A tyrosine on a helix of the target, a lipocalin-like protein from Maribacter, marks the site where the starting nanobody is modelled to bind.

Target sequence: MKKLSLTIIAIGVLFSSCSKDAISDKLDELTGKDALVGKWELVEFNVDEEAAGTYLNLAEDALEKLIEEDCAIVTFEFKEDATLVTENAIDYLEFNAGPTGLIVDCPSEKDIETTMYTYVDGVLKFKDKNGEEISAKASIEADVMTVDAEGLDLPNFNTKGELIFNRK

Starting nanobody: DVQLVESGGGLVQPGGSLRLSCVASGFTFDDYNMGWVRQAPGKGLEWVSEIPPTGFKFYADSVKGRFAISRDNAKNTLYLQMNRLKPEDTAVYYCARGEGFPFDFDYAGQGTQVTVSS

The predicted pose of the binder on its target:
Amino acid sequence: MKKLSLTIIAIGVLFSSCSKDAISDKLDELTGKDALVGKWELVEFNVDEEAAGTYLNLAEDALEKLIEEDCAIVTFEFKEDATLVTENAIDYLEFNAGPTGLIVDCPSEKDIETTMYTYVDGVLKFKDKNGEEISAKASIEADVMTVDAEGLDLPNFNTKGELIFNRK
Amino acid sequence: DVQLVESGGGLVQPGGSLRLSCVASGFTFDDYNMGWVRQAPGKGLEWVSEIPPTGFKFYADSVKGRFAISRDNAKNTLYLQMNRLKPEDTAVYYCARGEGFPFDFDYAGQGTQVTVSS
């Protein structure tokens, strides 16, 4: 999968030809800030299963089914004032071993955190609930945001690979 | 040496509740998956619940909605809250430690007896 950062770098030619209003539009495009603002929901995870451990492998089918049923497991809302609201239901996922495999209900509980974010050169940064800095490469193409899974460091998804978010 | 010491078992009426605890020592608790297995009289071991260091929680179908696993990494302690207990839950409950593969525990404690009877 090729990253949007290559497209952004190619648009770097814009520094040589922009007009007054086009410069403002190009800066917004180059930074990606306007594209980031909004609400994003986790819809796919493409992580290295050899490194992910056996729990994510076991839970994969059940999680995919939850996502198909519009269960919001992880949601990011990036606001124009550089506020990030995260909603994370991962700690409330309770998988049951049934006769046909793992089953999970969409949890009603979730952790909600509000913090400040920066998005510079395709790198998303914010502090988690413990005050530790999260730094993850994030690229946006239309209504799809692709985030480096290892850098985002979500529990059980914190290995090599990508997490895919859709704009809502 | 790895030690897992269970407590909190006892005799309880059907519909009652118990909270099991397991204090761990001799290893870095935060690095391991922890779980509960049980053995009913005359039966084999049955996996009950499992919790990685963070994130997902896993349960056997037989305890769905009734049992809640948790851990306190600062106290090296694993818990099992058991609600709406049934006679079928009567067993010795063992605290267990596992590496990165589910149901593959390498150490278990001496167990604590749970008896659900009128």
């Amino acid at each position: 999968m090729k990253k949007l950062s290559l497209t952004i770098i190619a648009i770097g030619v814009l520094f040589s030809s922009c007009s007054k209003d086009a410069i403002s539009d190009k800066l917004d495009e180059l930074t990606g800030k306007d594209a980031l603002v909004g609400k994003w929901e986790l819809v796919e995870f493409n992580v290295d299963e050899e490194a992910a451990g056996t729990y994510l492998n076991l839970a994969e089918d059940a999680l995919e089914k939850l996502i198909e049923e519009d269960c919001a497991i992880v949601t990011f809302e990036f606001k124009e004032d550089a506020t990030l609201v995260t909603e994370n239901a991962i700690d409330y996922l309770e998988f049951n071993a049934g006769p046909t495999g793992l089953i999970v209900d969409c949890p009603s509980e979730k952790d909600i955190e509000t913090t400040m974010y920066t998005y510079v050169d395709g790198v998303l940064k914010f502090k988690d609930k413990n005050g530790e800095e999260i730094s993850a490469k994030a690229s946006i193409e239309a209504d799809v945001m692709t985030v480096d899974a290892e850098g985002l460091d979500l529990p059980n998804f914190n290995t090599k690979g990508e997490l895919i978010f859709n704009r809502k | 040496d790895v030690q897992l010491v269970e407590s909190g078992g006892g005799l309880v009426q059907p519909g009652g509740s118990l909270r099991l605890s397991c204090v761990a020592s001799g290893f870095t608790f935060d690095d391991y998956n922890m779980g509960w297995v049980r053995q009913a009289p005359g039966k084999g071991l049955e996996w009950v619940s499992e919790i990685p260091p963070t994130g997902f929680k896993f349960y056997a179908d037989s305890v769905k909605g009734r049992f809640a696993i948790s851990r306190d990494n600062a106290k090296n302690t694993l818990y099992l809250q058991m609600n709406r207990l049934k006679p079928e839950d009567t067993a010795v409950y063992y605290c267990a430690r596992g590496e990165g593969f589910p149901f593959d525990f390498d150490y278990a404690g001496q167990g604590t007896q749970v008896t659900v009877s009128s």

This residue, Tyr55, is surrounded by the binder's Asn33, Glu50, Pro52, Phe58 and Pro102 (numbered sequentially, not by an antibody scheme). Nearby, the binder's CDR2 pairs with the target backbone from Leu93 to Ala97. All structures and effects described here come from computational prediction, and none has been confirmed by experiment. Each candidate is compared with the parent sequence, the best design up to that point.

## Leucine at position 102

The first candidate changes the binder's proline 102 to leucine, and computed binding goes down sharply. The proline rests against target Thr54, Tyr55 and Leu58, whereas the leucine variant cannot be placed reliably. The compact ring, or its restraint on the backbone, may be needed here.

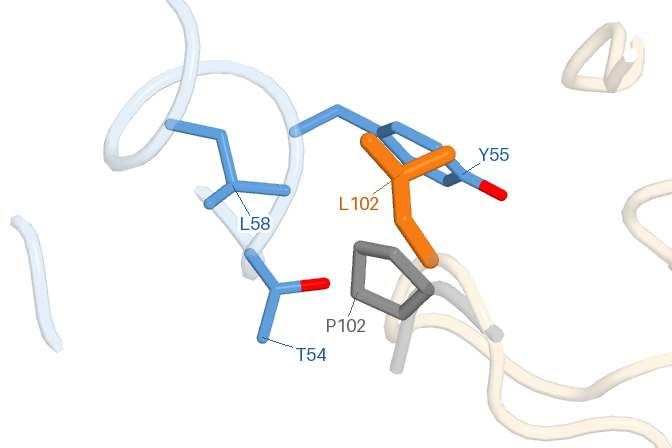
Proline 102 (gray) to leucine (orange), overlaid on the parent pose, with target Thr54, Tyr55 and Leu58 in blue. In every panel, a dashed line is a polar contact in that particular model; some don't hold up in repeat predictions, and the text doesn't count them.

## Methionine at position 50

Mutating glutamate 50 to methionine in CDR2 also sends computed binding far down. Glutamate touches target Tyr55 and hydrogen-bonds to it, a role that methionine's nonpolar side chain probably cannot fill. No dependable complex emerges to check this.

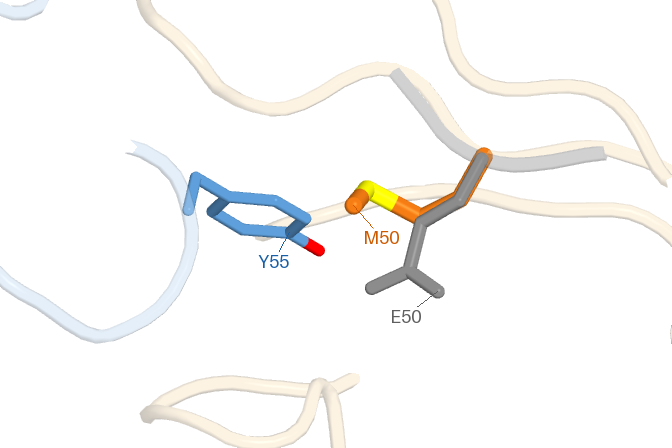
Glutamate 50 to methionine, overlaid on the parent pose beside target Tyr55.

## Tyrosine at position 102

With proline 102 to tyrosine, computed binding drops steeply. The fit against target Thr54, Tyr55 and Leu58 gives way to an uncertain arrangement, suggesting that a large aromatic ring is no substitute for proline either.

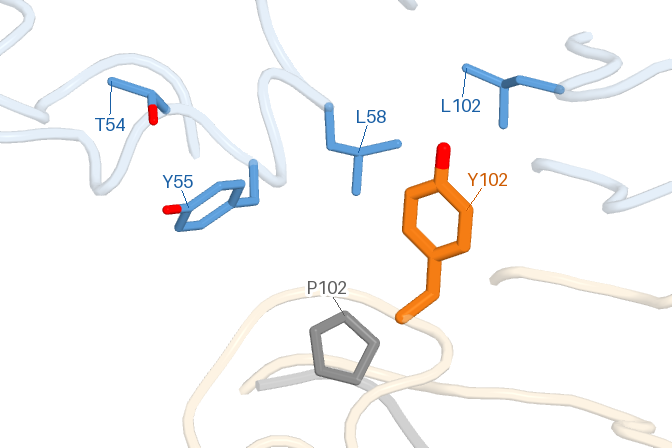
Proline 102 to tyrosine, with target Thr54, Tyr55, Leu58 and Leu102.

## Leucine at position 52

Changing proline 52 to leucine in CDR2 brings a large fall in computed binding. This proline also lies against target Tyr55, and the variant has no trustworthy placement. Leucine may disturb the shape of the loop beside the tyrosine.

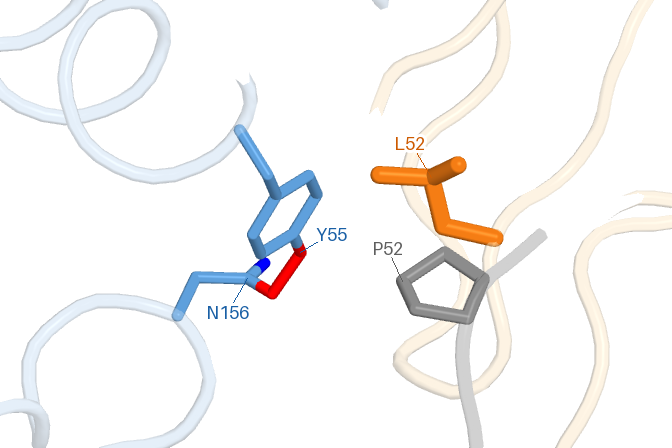
Proline 52 to leucine, with target Tyr55 and Asn156.

## Methionine at position 102

Proline 102 to methionine takes computed binding far down. The packing on target Thr54, Tyr55 and Leu58 is again replaced by an unreliable model. Since even a flexible side chain fails, the likely requirement is proline's own small, rigid shape.

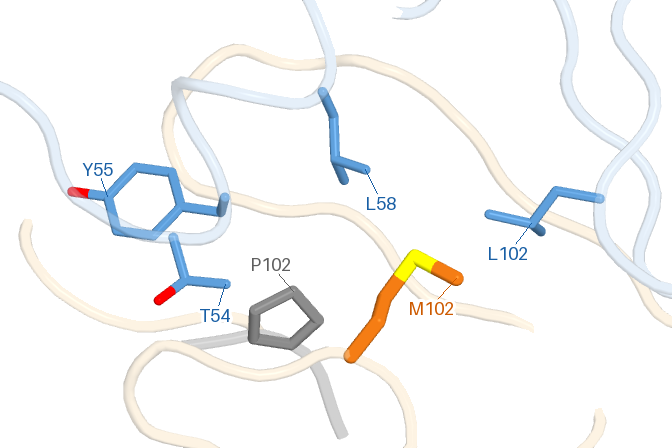
Proline 102 to methionine, with target Thr54, Tyr55, Leu58 and Leu102.

## Phenylalanine at position 59

When CDR2 carries tyrosine 59 to phenylalanine, computed binding goes up, and the mutation enters the parent sequence. Both rings lie against target Glu94, and the backbone hydrogen bonds to target Phe95 and Ala97 persist, so the hydroxyl appears dispensable. Elsewhere, binder Thr54 gains a hydrogen bond to target Asn156, while binder Phe56 loses its backbone bond to that residue and its contact with target Leu93 and Phe157. These mixed shifts do not clearly explain the gain.

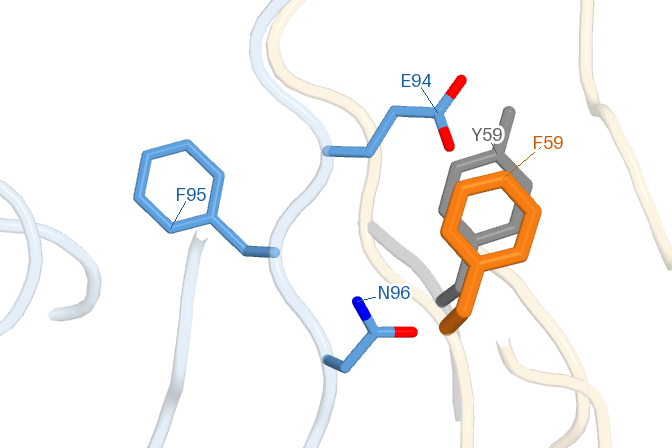
Tyrosine 59 to phenylalanine, with target Glu94, Phe95 and Asn96.

## Serine at position 56

Phenylalanine 56 to serine, also in CDR2, lowers computed binding greatly. The parent's ring sits among target Leu56, Ala59, Leu63, Phe95 and Asn156, a mostly hydrophobic pocket. A small polar serine presumably leaves this unfilled, and no convincing complex is predicted.

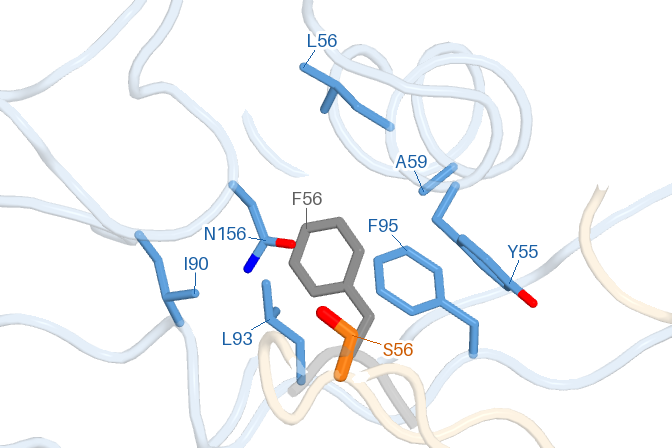
Phenylalanine 56 to serine, overlaid on the parent pose among target Tyr55, Leu56, Ala59, Ile90, Leu93, Phe95 and Asn156.

## Alanine at position 33

In CDR1, asparagine 33 to alanine raises computed binding and is carried forward. Alanine gives up a hydrogen bond to target Tyr55 but still touches that residue, and binder Phe58 gains contact with target Ala59. A small nonpolar group may let the surfaces settle together better than the amide does.

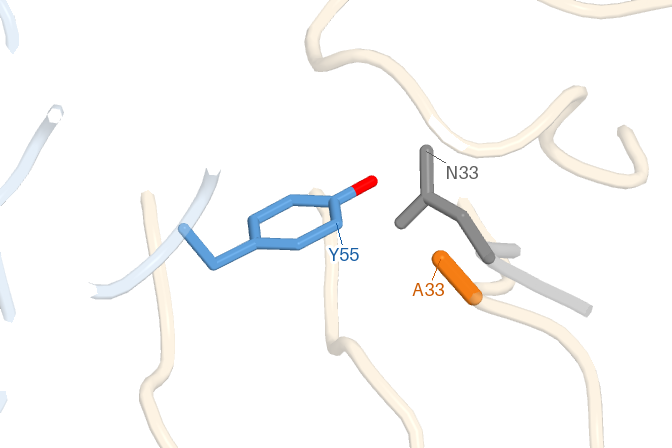
Asparagine 33 to alanine, beside target Tyr55.

## Valine at position 56

The next candidate changes phenylalanine 56 to valine, and computed binding falls a long way. In the current parent, the ring reaches target Ile90, Leu93 and Phe157 as well as the rest of its pocket, but the valine variant finds no reliable position. Taken with the serine result, this suggests that the pocket needs bulk as well as hydrophobicity.

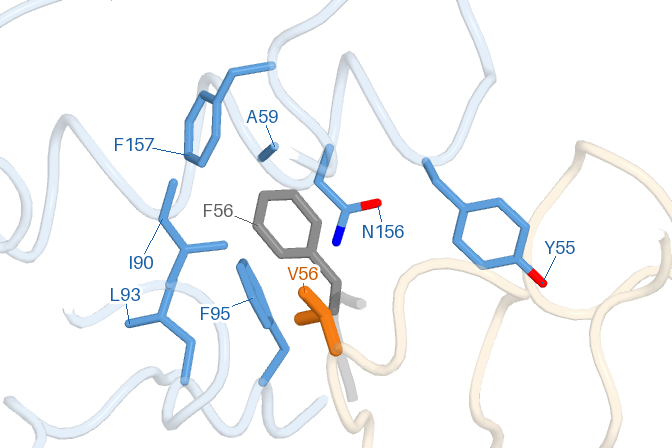
Phenylalanine 56 to valine, with target Tyr55, Ala59, Ile90, Leu93, Phe95, Asn156 and Phe157.

## Alanine at position 57

With lysine 57 to alanine in CDR2, computed binding goes down heavily, and the complex becomes uncertain. The parent's lysine bonds to target Phe95 backbone to backbone, which alanine could also do, so this contact does not explain the loss.

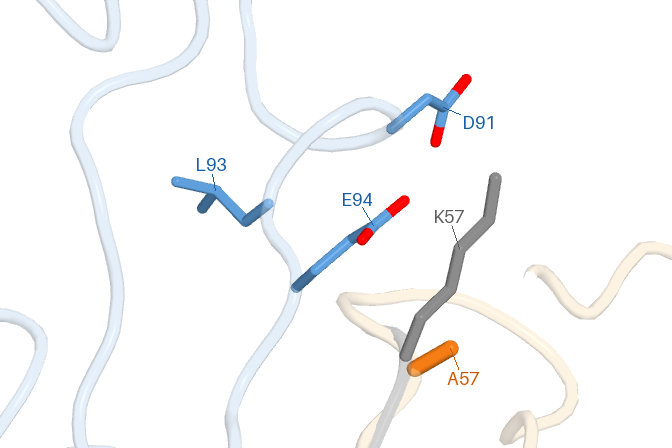
Lysine 57 to alanine, overlaid on the parent pose near target Asp91, Leu93 and Glu94.

## Aspartate at position 50

Shortening glutamate 50 to aspartate brings computed binding down. Aspartate keeps the hydrogen bond to target Tyr55 but no longer packs against it, and binder Phe58 loses contact with target Leu58. The shorter acid may reach the tyrosine with less favorable geometry.

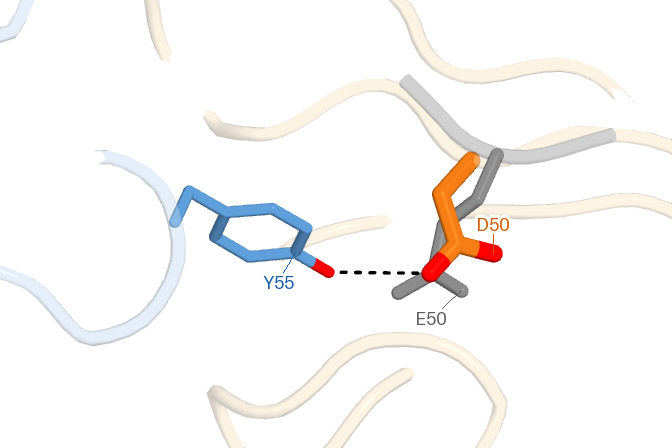
Glutamate 50 to aspartate, beside target Tyr55.

## Tyrosine at position 55

The binder mutation glycine 55 to tyrosine leaves computed binding about level and is not kept. This CDR2 glycine only grazes target Ile90, Asp91 and Asn156, and the new tyrosine merely brushes Asp91. Although binder Thr54 gains packing against target Asn156, the added ring seems to find little to hold.

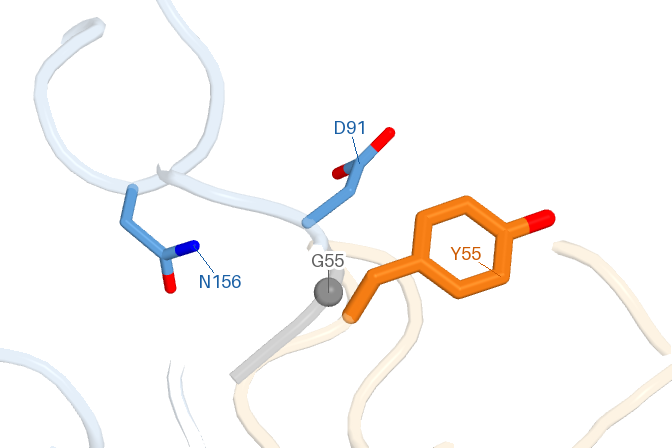
Binder glycine 55 to tyrosine, with target Asp91 and Asn156.

## Arginine at position 54

Changing the binder's threonine 54 to arginine sends computed binding sharply up, and this candidate becomes the parent sequence. Threonine hydrogen-bonds to target Asn156 through both side chain and backbone. Arginine keeps the backbone bond, lies along target Pro155 and reaches target Asp153, forming a salt bridge and a hydrogen bond to its backbone. Length and positive charge plausibly suit this acidic spot on the target loop.

The backbones of binder Gly55 and Phe56 also regain bonds to target Asp91 and Asn156, respectively, and Phe56 meets target Tyr55. Binder Gly100 and Phe101, meanwhile, let go of target Thr54.

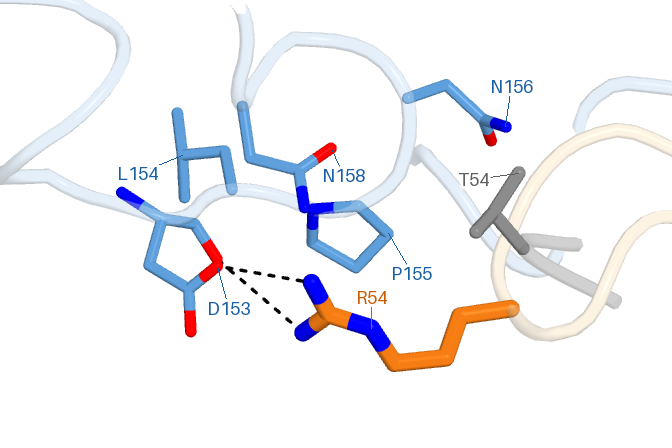
Binder threonine 54 to arginine, with target Asp153, Leu154, Pro155, Asn156 and Asn158.

## Aspartate at position 50, alongside Arg54

Glutamate 50 to aspartate recurs in the new parent sequence, and computed binding again goes down. This time both the hydrogen bond and the packing with target Tyr55 survive. Lost packing therefore cannot account for both results, and a subtler effect of reach seems more likely.

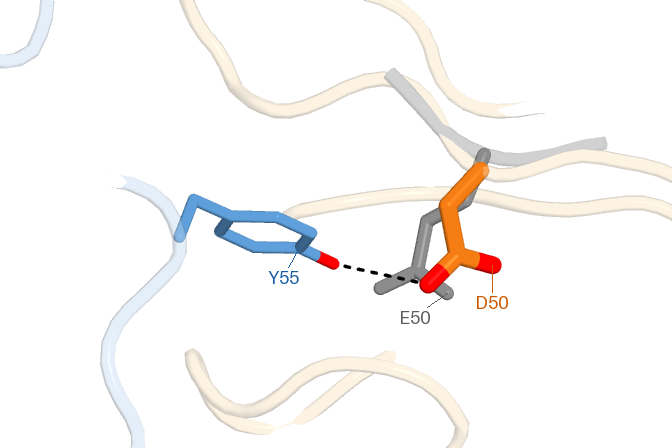
Glutamate 50 to aspartate in the Arg54 binder, beside target Tyr55.

## Valine at position 52

Proline 52 to valine causes a steep decline in computed binding. Valine still touches target Tyr55, and binder Phe101 regains contact with target Thr54, but binder Phe56 loses its backbone bond to target Asn156. As with leucine, removing proline may alter the conformation of CDR2.

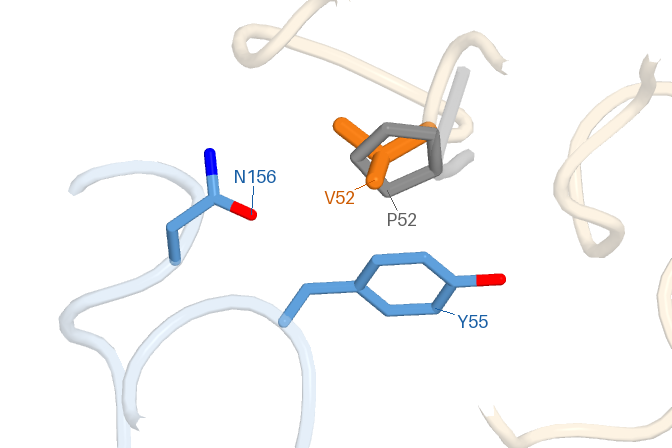
Proline 52 to valine, with target Tyr55 and Asn156.

## Histidine at position 101

After phenylalanine 101 to histidine, computed binding is essentially unchanged, and the parent sequence stands. Phenylalanine rests on target Gly53, while histidine only skims target Tyr55. This position appears to contribute little.

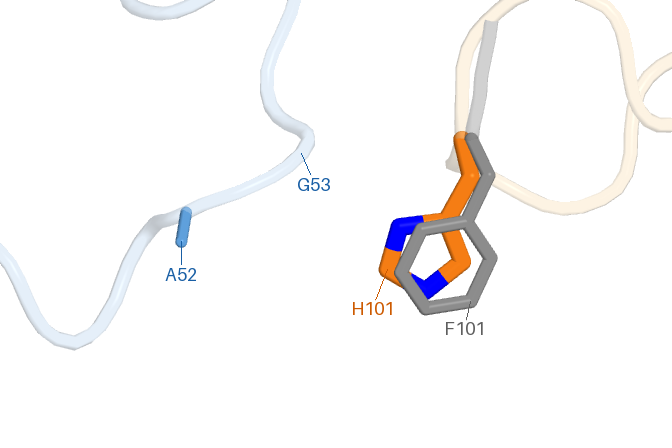
Phenylalanine 101 to histidine, with target Ala52 and Gly53.

## Serine at position 54

Mutating arginine 54 to serine drives computed binding far down. Serine retains the contact with target Pro155 and the backbone bond to Asn156, but both links to Asp153 disappear. A restored bond from the binder's Gly100 backbone to target Thr54 does not compensate, which points to Asp153 as the source of arginine's advantage.

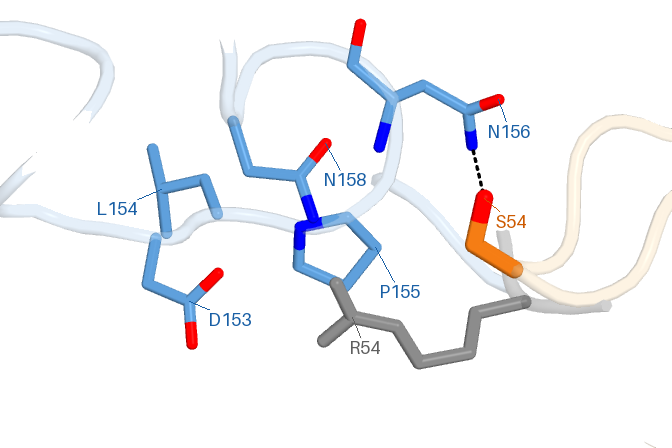
Arginine 54 to serine, with target Asp153, Leu154, Pro155, Asn156 and Asn158.

## Asparagine at position 55

With glycine 55 to asparagine, computed binding goes down by a wide margin. A side-chain hydrogen bond to target Asp91 replaces the backbone one, and binder Phe56 loses its contact with target Tyr55 and its bond to Asn156. Because tyrosine is tolerated in the earlier parent, size alone is an unlikely cause. The loop may depend more on glycine once Arg54 is present.

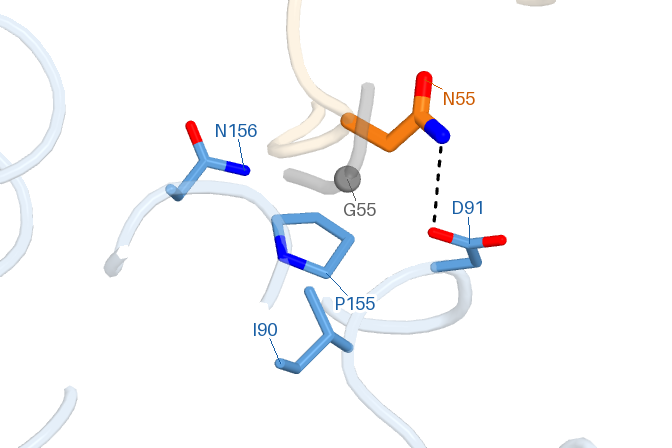
Glycine 55 to asparagine, with target Ile90, Asp91, Pro155 and Asn156.

## The resulting design and the target's preferences

The best design combines tyrosine 59 to phenylalanine, asparagine 33 to alanine and threonine 54 to arginine. Its computed binding is far above that of the starting nanobody, and its interface is predicted with confidence.

Final nanobody: DVQLVESGGGLVQPGGSLRLSCVASGFTFDDYAMGWVRQAPGKGLEWVSEIPPRGFKFFADSVKGRFAISRDNAKNTLYLQMNRLKPEDTAVYYCARGEGFPFDFDYAGQGTQVTVSS

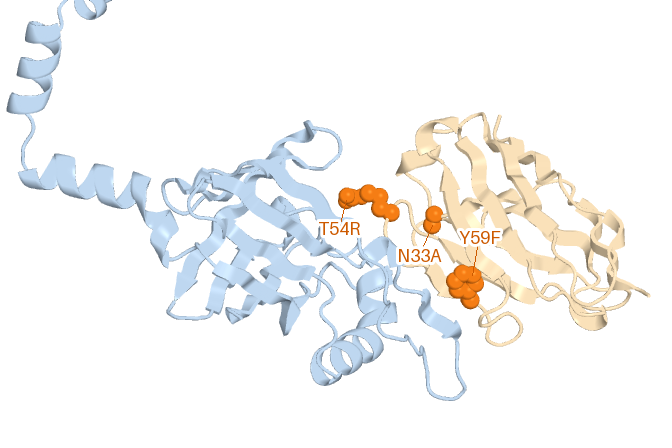
The final complex, with the target pale blue, the binder pale orange and the mutated side chains as orange spheres.

The predictions favor a binder that encloses target Tyr55 with a small alanine at 33, a hydrogen-bonding glutamate at 50, prolines at 52 and 102, and the ring of Phe58. They also favor a large hydrophobic ring at 56 for the pocket lined by target Leu56, Ala59, Leu63 and Phe95, and a long, positive arginine at 54 to reach target Asp153. Binder residues 57 and 59 pair with the target backbone around Phe95, with lysine preferred to alanine at 57 and phenylalanine to tyrosine at 59.

On this computed evidence, the changes to avoid are replacing either proline, shortening Glu50 or making it nonpolar, shrinking Arg54, Phe56 or Lys57, and placing asparagine at 55 beside Arg54, where glycine remains the favored residue.